# Tuning a nanobody against a short-chain dehydrogenase/reductase

A lone arginine sits on a strand of the target, beside a small hydrophobic patch, in a site otherwise rich in acids, amides and lysines. The target is a short-chain dehydrogenase/reductase from Bacilli, possibly one domain of it, and the binder is a nanobody (VHH). All structures and binding outcomes here come from computer prediction, and none has been measured in the laboratory.

Target sequence: MKPLSDATILITGATDGLGKMTAERFAKQGARVLLHGRNKEKGTQVLEEIKQTTNNQNIAYFNGDFSSLSSVAELSEQIISNDERLDILINNVGIGGGPRSKDEREISQDGFELRWAVNYLAQVLLTKKLLPIINEGARIINIASVGQSPIDFDDLKMEKIMMGTWHTLEAN

Starting nanobody: QVQLVESGGGLVQPGRSLRLSCAASGYTISNYPMAWYRQAPGKQRELVASIGVFGKTKYADSVKGRFTISRDNGKNTVYLQMNSLKPEDTAVYYCNVDFDNYWGQGTQVTVSS

Folding the sequences together gives this model.
């Protein structure tokens, strides 16, 4: 495995929680870290925070809303146009649970049930669109949401990771 | 509150040079790809040059070898060095942050005898 200081890593859902902590860890080890979030103001704040706390300037932020397929396509185009190849892709965006009642089903911009659109369809679309820039031997890691265990649709090199279990990503 | 202030345009003879500047406020430009666009009268705005977060540059074919995009993160400013100017380069030039749909006033470049 190449040293993390030579690796480029994309983490979706990286502006809080487990995604943010993972981004900070990789950045502290010198990796080039590509962050994704859906709130540009928050994402910019997290980007600046990580640069400052890790003293790593090789951090970028890309904005995209996984409830919209056109937003995911635009996100993929911006990542590709950044002209960086990927060594690790961490699909960490997810929403748990469901509507509290059947009458309040949440529907994506594209007319799909919201959890399915975000937890599966958007991540599959992003991963497939990014394949041309994913290095040979790269890792694609999908994070299971609480109460669901999404199966990785592009799965030959992918690992299922329980929520809150990150040991395998740090490459001990 | 984002502001983009382009400057450095003017009237010049063919073959001369200009350097455009874009001062940004409300953004830290080192966090974003930056770009220059131009719009001639009656034409659509077109991408001229871009510079990625990690410094990779791209150019429209019509300006390759003549124009150079750069930025100074310390001054929060992006530049377009325009050499060997042609009448076809006459346009209003706009800088852009993150390929967003927000535009300043631009700066007029006129290349004429």
């Amino acid at each position: 495995m190449k040293p993390l200081s030579d690796a480029t890593i994309l983490i979706t859902g990286a502006t809080d929680g487990l995604g943010k902590m993972t981004a900070e860890r990789f950045a502290k080890q010198g990796a080039r870290v590509l962050l994704h979030g859906r709130n540009k103001e928050k994402g910019t704040q997290v980007l600046e925070e990580i640069k400052q706390t890790t003293n790593n300037q090789n951090i970028a932020y890309f904005n995209g809303d996984f409830s919209s397929l056109s937003s995911v396509a635009e996100l993929s185009e911006q990542i590709i146009s950044n002209d960086e190849r990927l060594d690790i892709l961490i699909n960490n965006v997810g929403i748990g649970g469901g509507p509290r009642s059947k009458d309040e089903r949440e529907i994506s911009q594209d007319g799909f049930e919201l959890r399915w659109a975000v937890n599966y369809l958007a991540q599959v679309l992003l991963t497939k669109k990014l394949l041309p820039i994913i290095n040979e031997g790269a890792r694609i890691i999908n994070i299971a949401s609480v109460g669901q265990s999404p199966i990785d649709f592009d799965d030959l090199k992918m690992e299922k990771i329980m929520m809150g279990t990150w040991h395998t990503l740090e490459a001990n | 509150q984002v502001q983009l202030v382009e400057s450095g345009g003017g009237l010049v003879q063919p073959g001369r040079s200009l350097r455009l500047s874009c001062a940004a406020s409300g953004y830290t430009i080192s966090n974003y790809p930056m770009a220059w666009y131009r719009q001639a009268p009656g034409k659509q705005r077109e991408l001229v040059a871009s510079i990625g977060v990690f410094g990779k540059t791209k150019y429209a074919d019509s300006v390759k070898g003549r124009f150079t995009i750069s930025r100074d993160n310390g001054k929060n400013t992006v530049y377009l060095q325009m050499n060997s100017l042609k009448p076809e380069d006459t346009a209003v030039y706009y800088c852009n942050v993150d390929f967003d749909n927000y535009w300043g006033q631009g700066t007029q470049v006129t290349v004429s005898s």

Residues are numbered sequentially along each chain, not by an antibody scheme. At the start, the binder's CDR1 lies against the target helix running from K40 to K51. CDR2 covers the hydrophobic patch and reaches the loop carrying the target's D83 and E84. In CDR3, the binder's D98 and D100 form salt bridges with the target's K40.

Each variant is built on, and compared with, the best design so far, called the working design. Substitutions always refer to the binder.

## 1. Y32->R

Y32, in CDR1, rests against the target's K40 and hydrogen-bonds to T44. Replacing it with arginine is predicted to be severely damaging, so the tyrosine stays.

The variant cannot be placed reliably on the target, which leaves no new contacts to read. Losing the aromatic ring may be costly, and arginine would also bring a positive charge close to K40.

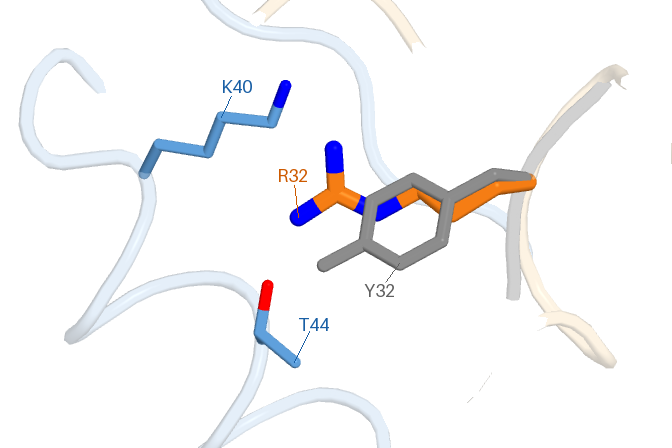
Y32->R laid onto the earlier design's pose, with the old side chain in gray, the new one in orange and the target's K40 and T44 in blue. Each close-up shows one of several predicted models, with close polar atoms joined by dashes; the description keeps to bonds found in a majority of the models.

## 2. P33->R

The neighboring P33 has no consistent contact with the target. With arginine here the modelled interaction gets stronger, and this variant becomes the working design.

R33 only grazes the target's S81 and N82. Elsewhere, the binder's F99 settles against S81, while its D98 loses the salt bridge to K40. The long side chain may help seat the binder on the helix carrying S81, though its own light contacts explain little.

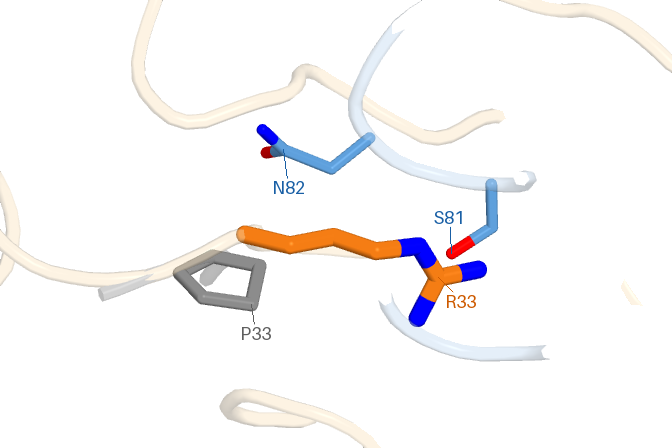
P33->R beside the target's S81 and N82.

## 3. F99->N

F99, in CDR3, now lies against the target's Q78 and S81. Asparagine is predicted to be tolerated, with no clear gain or loss, and the working design keeps F99.

N99 just brushes Q78. Since so much contact can go at no evident cost, the ring probably contributes little in this design.

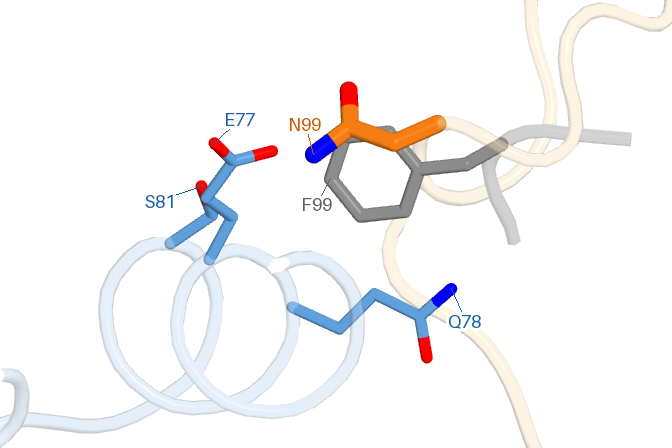
F99->N with the target's E77, Q78 and S81.

## 4. N31->F/K56->H

N31, in CDR1, touches the target's L47 and hydrogen-bonds to E48 and K51, while K56, in CDR2, leans on the target's E84. When both are replaced, the modelled interaction gets much weaker, and neither substitution is kept.

No dependable binding position emerges. Phenylalanine cannot make the amide's hydrogen bonds, and histidine is shorter than lysine and mostly uncharged. Either change could be responsible, and this variant cannot separate them.

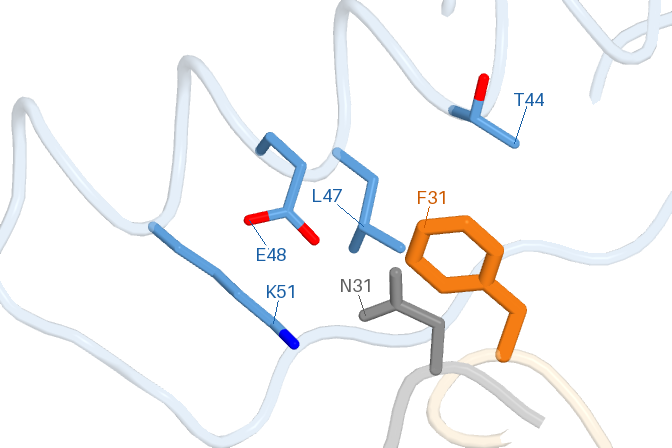
The N31->F substitution with the target's T44, L47, E48 and K51.

## 5. D98->N/F99->L

In CDR3, D98 currently has no lasting partner, and F99 still contacts the target's Q78 and S81. The double substitution is predicted to be advantageous, and both changes enter the working design.

N98 nestles against Q78 and hydrogen-bonds to it, including through the backbone. L99 covers the target's E77, Q78 and S81, and the binder's R33 gains a hydrogen bond to the S81 backbone. A neutral amide plausibly suits a helix bearing the acidic E77 better than aspartate does, but the gain belongs to the pair.

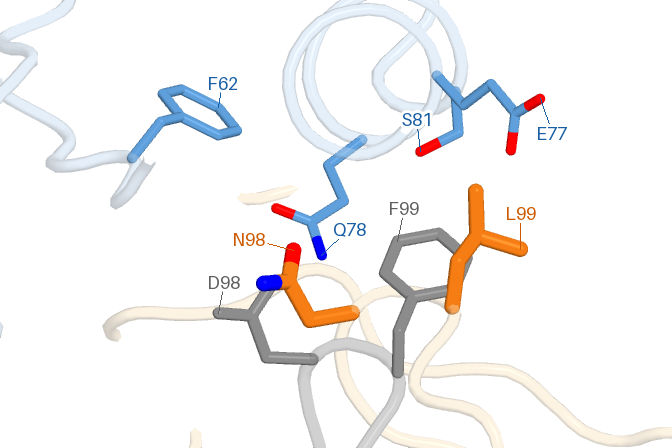
D98->N/F99->L with the target's F62, E77, Q78 and S81.

## 6. K56->E

K56 now lies against the target's D83 and hydrogen-bonds to its backbone. Reversing the charge makes the modelled interaction far weaker, and lysine is retained.

The variant finds no convincing pose. Glutamate would face the target's D83 and E84, so repulsion from this acidic loop is a likely cause.

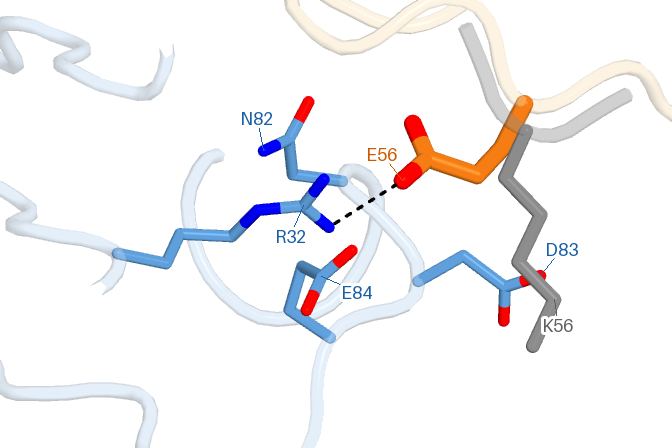
K56->E near the target's R32, N82, D83 and E84.

## 7. R33->A

R33 sits against the target's S81 and donates a hydrogen bond to its backbone. Trimming it to alanine is predicted to be highly damaging, so arginine remains.

A33 makes only glancing contact with the target's N82, and the binder's L99 comes off S81. New polar links appear from the binder's Y32, N98 and D100 to the target's T44, S81 and K40, respectively, yet they do not compensate. Arginine's reach toward S81 seems to matter more than these scattered gains.

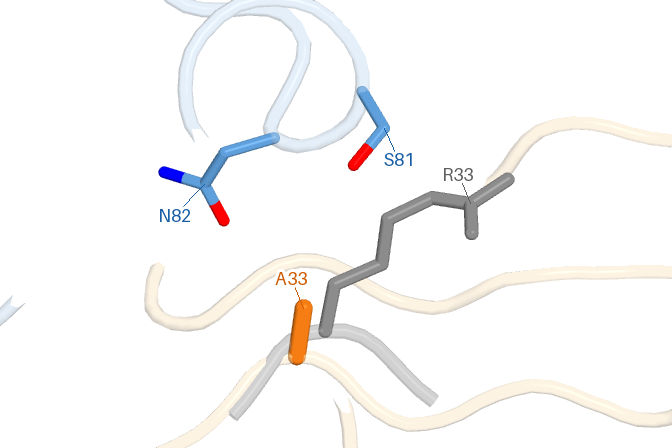
R33->A beside the target's S81 and N82.

## 8. G52->D/F54->L

In CDR2, G52 lightly touches the target's N82. F54 fills the patch formed by the target's L34, I59 and A60, bordered by R32, N58 and E84. With both replaced, the modelled interaction weakens sharply, and the working design is unchanged.

The prediction settles on no trustworthy arrangement. Leucine may be too small to cover the patch, or aspartate may sit badly so near the acidic loop. The two effects cannot be told apart here.

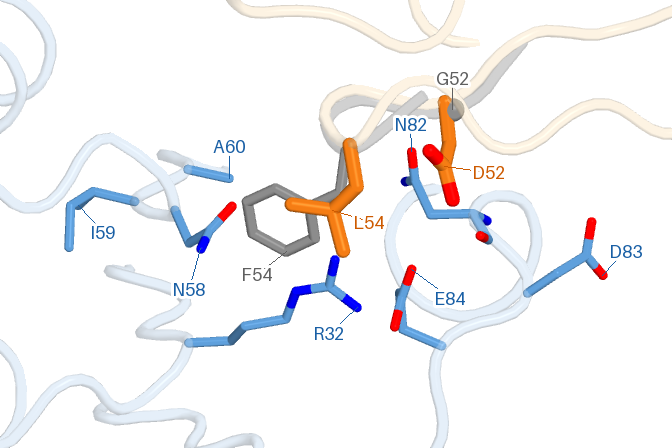
G52->D/F54->L laid onto the earlier design's pose, with the target's R32, N58, I59, A60, N82, D83 and E84.

## 9. K58->G

K58, in CDR2, forms a salt bridge with the target's D83. Glycine is predicted to be very damaging and is not carried forward.

G58 has no stable contact with the target, and the binder's L99 also loses touch with E77. The simplest inference is that the charge pair helps anchor the binder to the acidic loop.

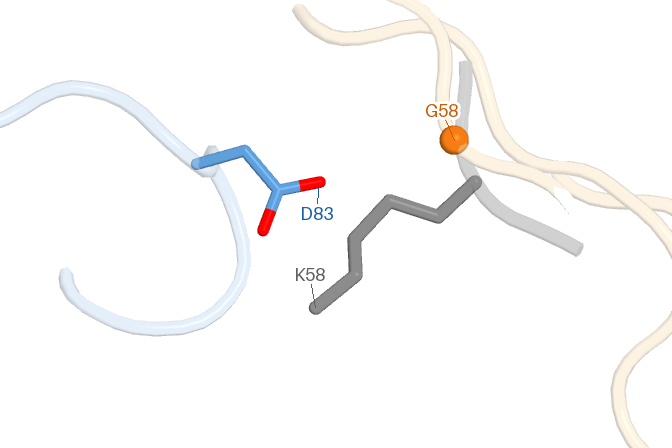
K58->G opposite the target's D83.

## 10. G52->S

G52, which only skims the target's N82, is now replaced alone. The modelled interaction gets stronger, and S52 joins the working design.

Serine fits against N82, although the binder's K56 no longer rests on D83. A small polar side chain probably fills the space that glycine leaves without crowding the target.

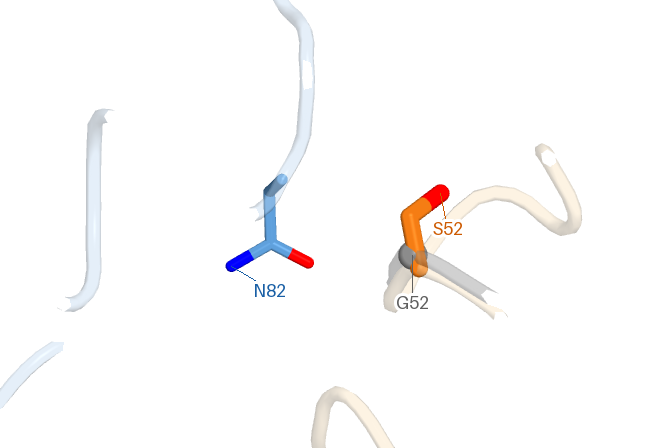
G52->S beside the target's N82.

## 11. N98->H

N98 lies against the target's Q78 and holds it through hydrogen bonds, including one involving the backbone. With histidine the modelled interaction becomes much weaker, so asparagine stays.

No reliable pose is available to inspect. Histidine can also form hydrogen bonds, but its bulkier ring may be unable to reproduce the amide's geometry at Q78.

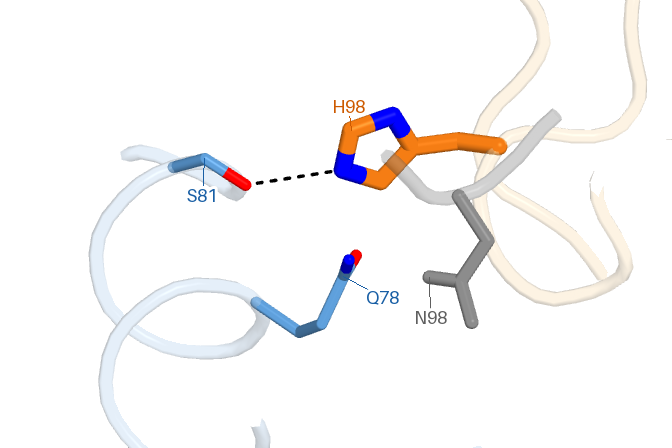
N98->H with the target's Q78 and S81.

## 12. K58->Y

K58 both touches the target's D83 and pairs with its charge. Tyrosine here is predicted to be strongly damaging, and the working design keeps the lysine.

Y58 finds no regular partner, and the binder's N98 loses a hydrogen bond and its close fit to Q78. The binder's K56 returns to D83 and moves away from the target's like-charged R32, and D100 pairs with the target's K40, but this is not enough. With glycine and tyrosine both faring badly, position 58 appears to need positive charge more than bulk.

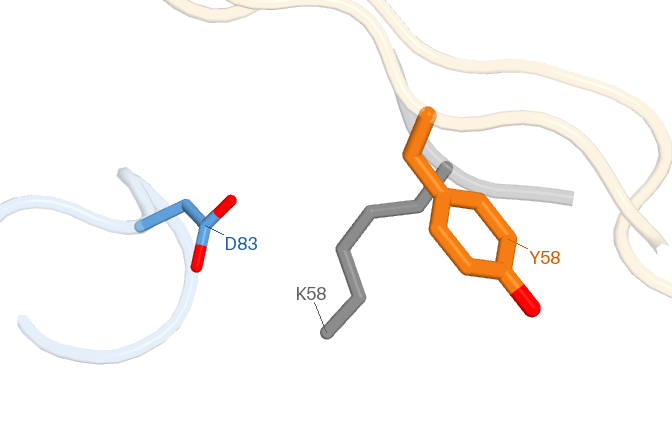
K58->Y opposite the target's D83.

## 13. Y32->D

By now Y32 is in only faint contact with the target's K40 and T44. Aspartate makes the modelled interaction weaker and is left out of the working design.

D32 does form a salt bridge with K40, a reminder that a new charge pair need not be a net gain. The contacts do not explain the loss. Since arginine also fared poorly here, the tyrosine ring may help shape CDR1.

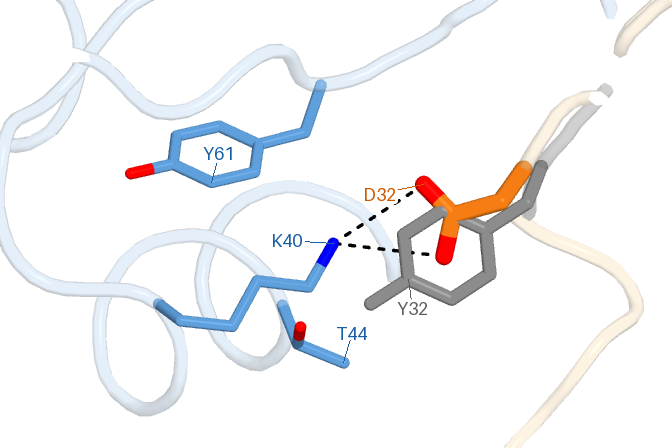
Y32->D with the target's K40, T44 and Y61.

## 14. R33->L/L99->N

R33 rests on the target's S81, and L99 on its E77 and Q78. Together these substitutions are predicted to be severely damaging, and neither is adopted.

L33 contacts S81 and N82, while N99 hydrogen-bonds to S81 instead of covering E77 and Q78. The binder's V53 also loses its snug contact with N82. Asparagine at 99 was tolerated earlier and alanine at 33 was not, which casts suspicion on the loss of arginine. The background has changed, however, so either substitution could contribute.

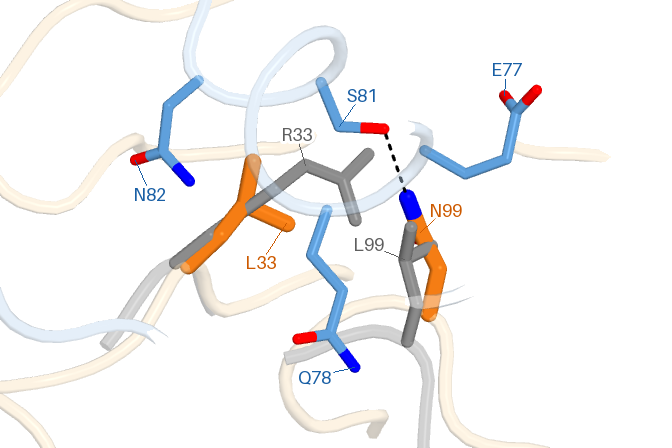
R33->L/L99->N with the target's E77, Q78, S81 and N82.

## 15. R33->N

Here R33, still against the target's S81, is the only residue changed. The modelled interaction gets far weaker, so R33 is kept.

N33 hydrogen-bonds to S81 and to the backbone of the target's Q78, but CDR2 rearranges. Despite some new contacts, including F54 with the target's N82, the binder's V53 loses its hold on N82 and K58 loses its salt bridge to D83. Arginine's length or charge may support the overall seating in a way that local hydrogen bonds cannot replace.

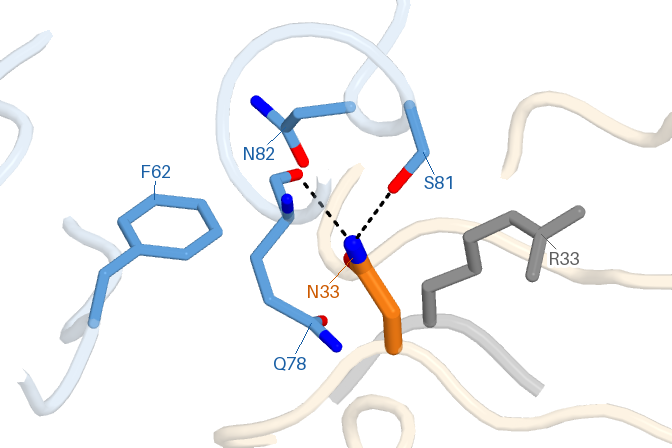
R33->N with the target's F62, Q78, S81 and N82.

## 16. S52->T/L99->F

S52 sits against the target's N82, and L99 against its E77 and Q78. Enlarging both is predicted to be highly damaging, and the working design stands.

T52 still touches N82, and F99 lies on Q78 and S81 rather than E77. The binder's R33 comes off S81 and its V53 off N82, while Y32 and K56 regain contact with the target's T44 and D83. Extra bulk may displace neighbors along this helix, though neither substitution can be singled out.

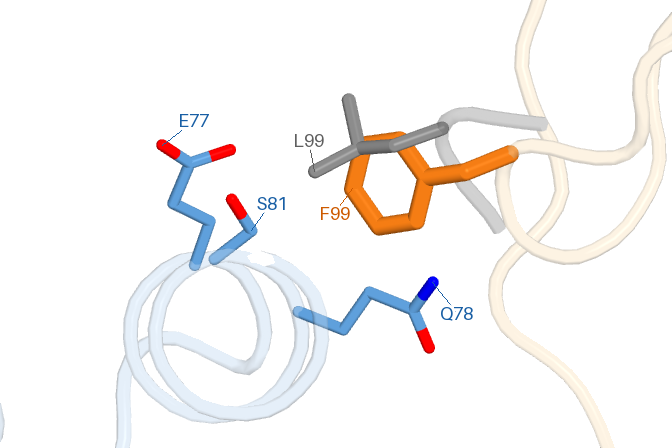
The L99->F substitution with the target's E77, Q78 and S81.

## 17. N31->F

N31 touches the target's L47 and hydrogen-bonds to E48. With phenylalanine as the sole change, the modelled interaction gets much weaker, and asparagine is retained.

F31 lies instead against the target's K40, T44 and Y61. The binder's Y32 reaches the target's Q78, and N98 loses its hydrogen bonds there. The ring appears to pull the binder into a poorer position. This substitution may also have been enough to spoil variant 4, which leaves the effect of K56->H unknown.

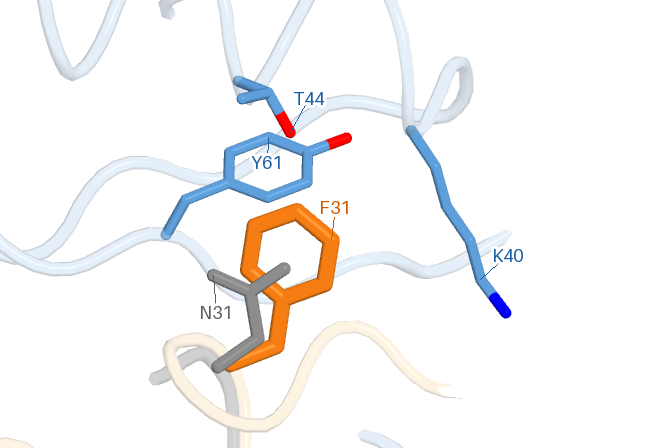
N31->F with the old binder laid onto the new pose, showing the target's K40, T44 and Y61.

## The final design and what the target favors

The best design overall is variant 10, carrying P33->R/G52->S/D98->N/F99->L. Its modelled interaction is much stronger than that of the starting nanobody, and its predicted interface is moderately confident.

Final nanobody: QVQLVESGGGLVQPGRSLRLSCAASGYTISNYRMAWYRQAPGKQRELVASISVFGKTKYADSVKGRFTISRDNGKNTVYLQMNSLKPEDTAVYYCNVNLDNYWGQGTQVTVSS

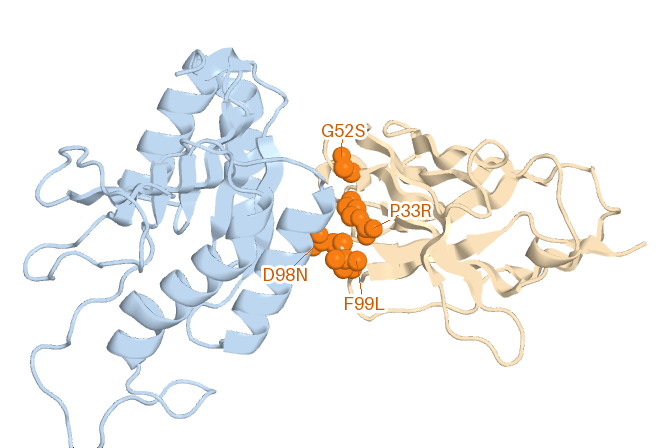
The final complex, with the target in pale blue, the binder in pale orange and the side chains that differ from the start as orange spheres.

CDR2 carries much of the predicted interface. The binder's F54 covers the target's L34, I59 and A60, although it was never tested alone, and V53 contacts A60 and N82. The predictions favor a small serine at 52 against the target's N82. They also favor lysines at 56 and 58 facing the target's D83 and E84, even though K56 lies near the target's R32.

Along the target helix from E77 to N82, the predictions favor a long arginine at binder position 33 and an asparagine at 98 that hydrogen-bonds to Q78. Leucine at 99 accompanies them, though its own contribution is unresolved. Toward the other helix, they favor a small amide at 31 for the target's E48 and a tyrosine at 32.

The changes to avoid, on these predictions, are an acid at 56, loss of the positive charge at 58, a shorter side chain at 33, a bulky ring at 31 or 98, and either charge at 32. Salt bridges to the target's K40 appear dispensable, and are a poor trade for the contacts around its Q78, N82 and D83.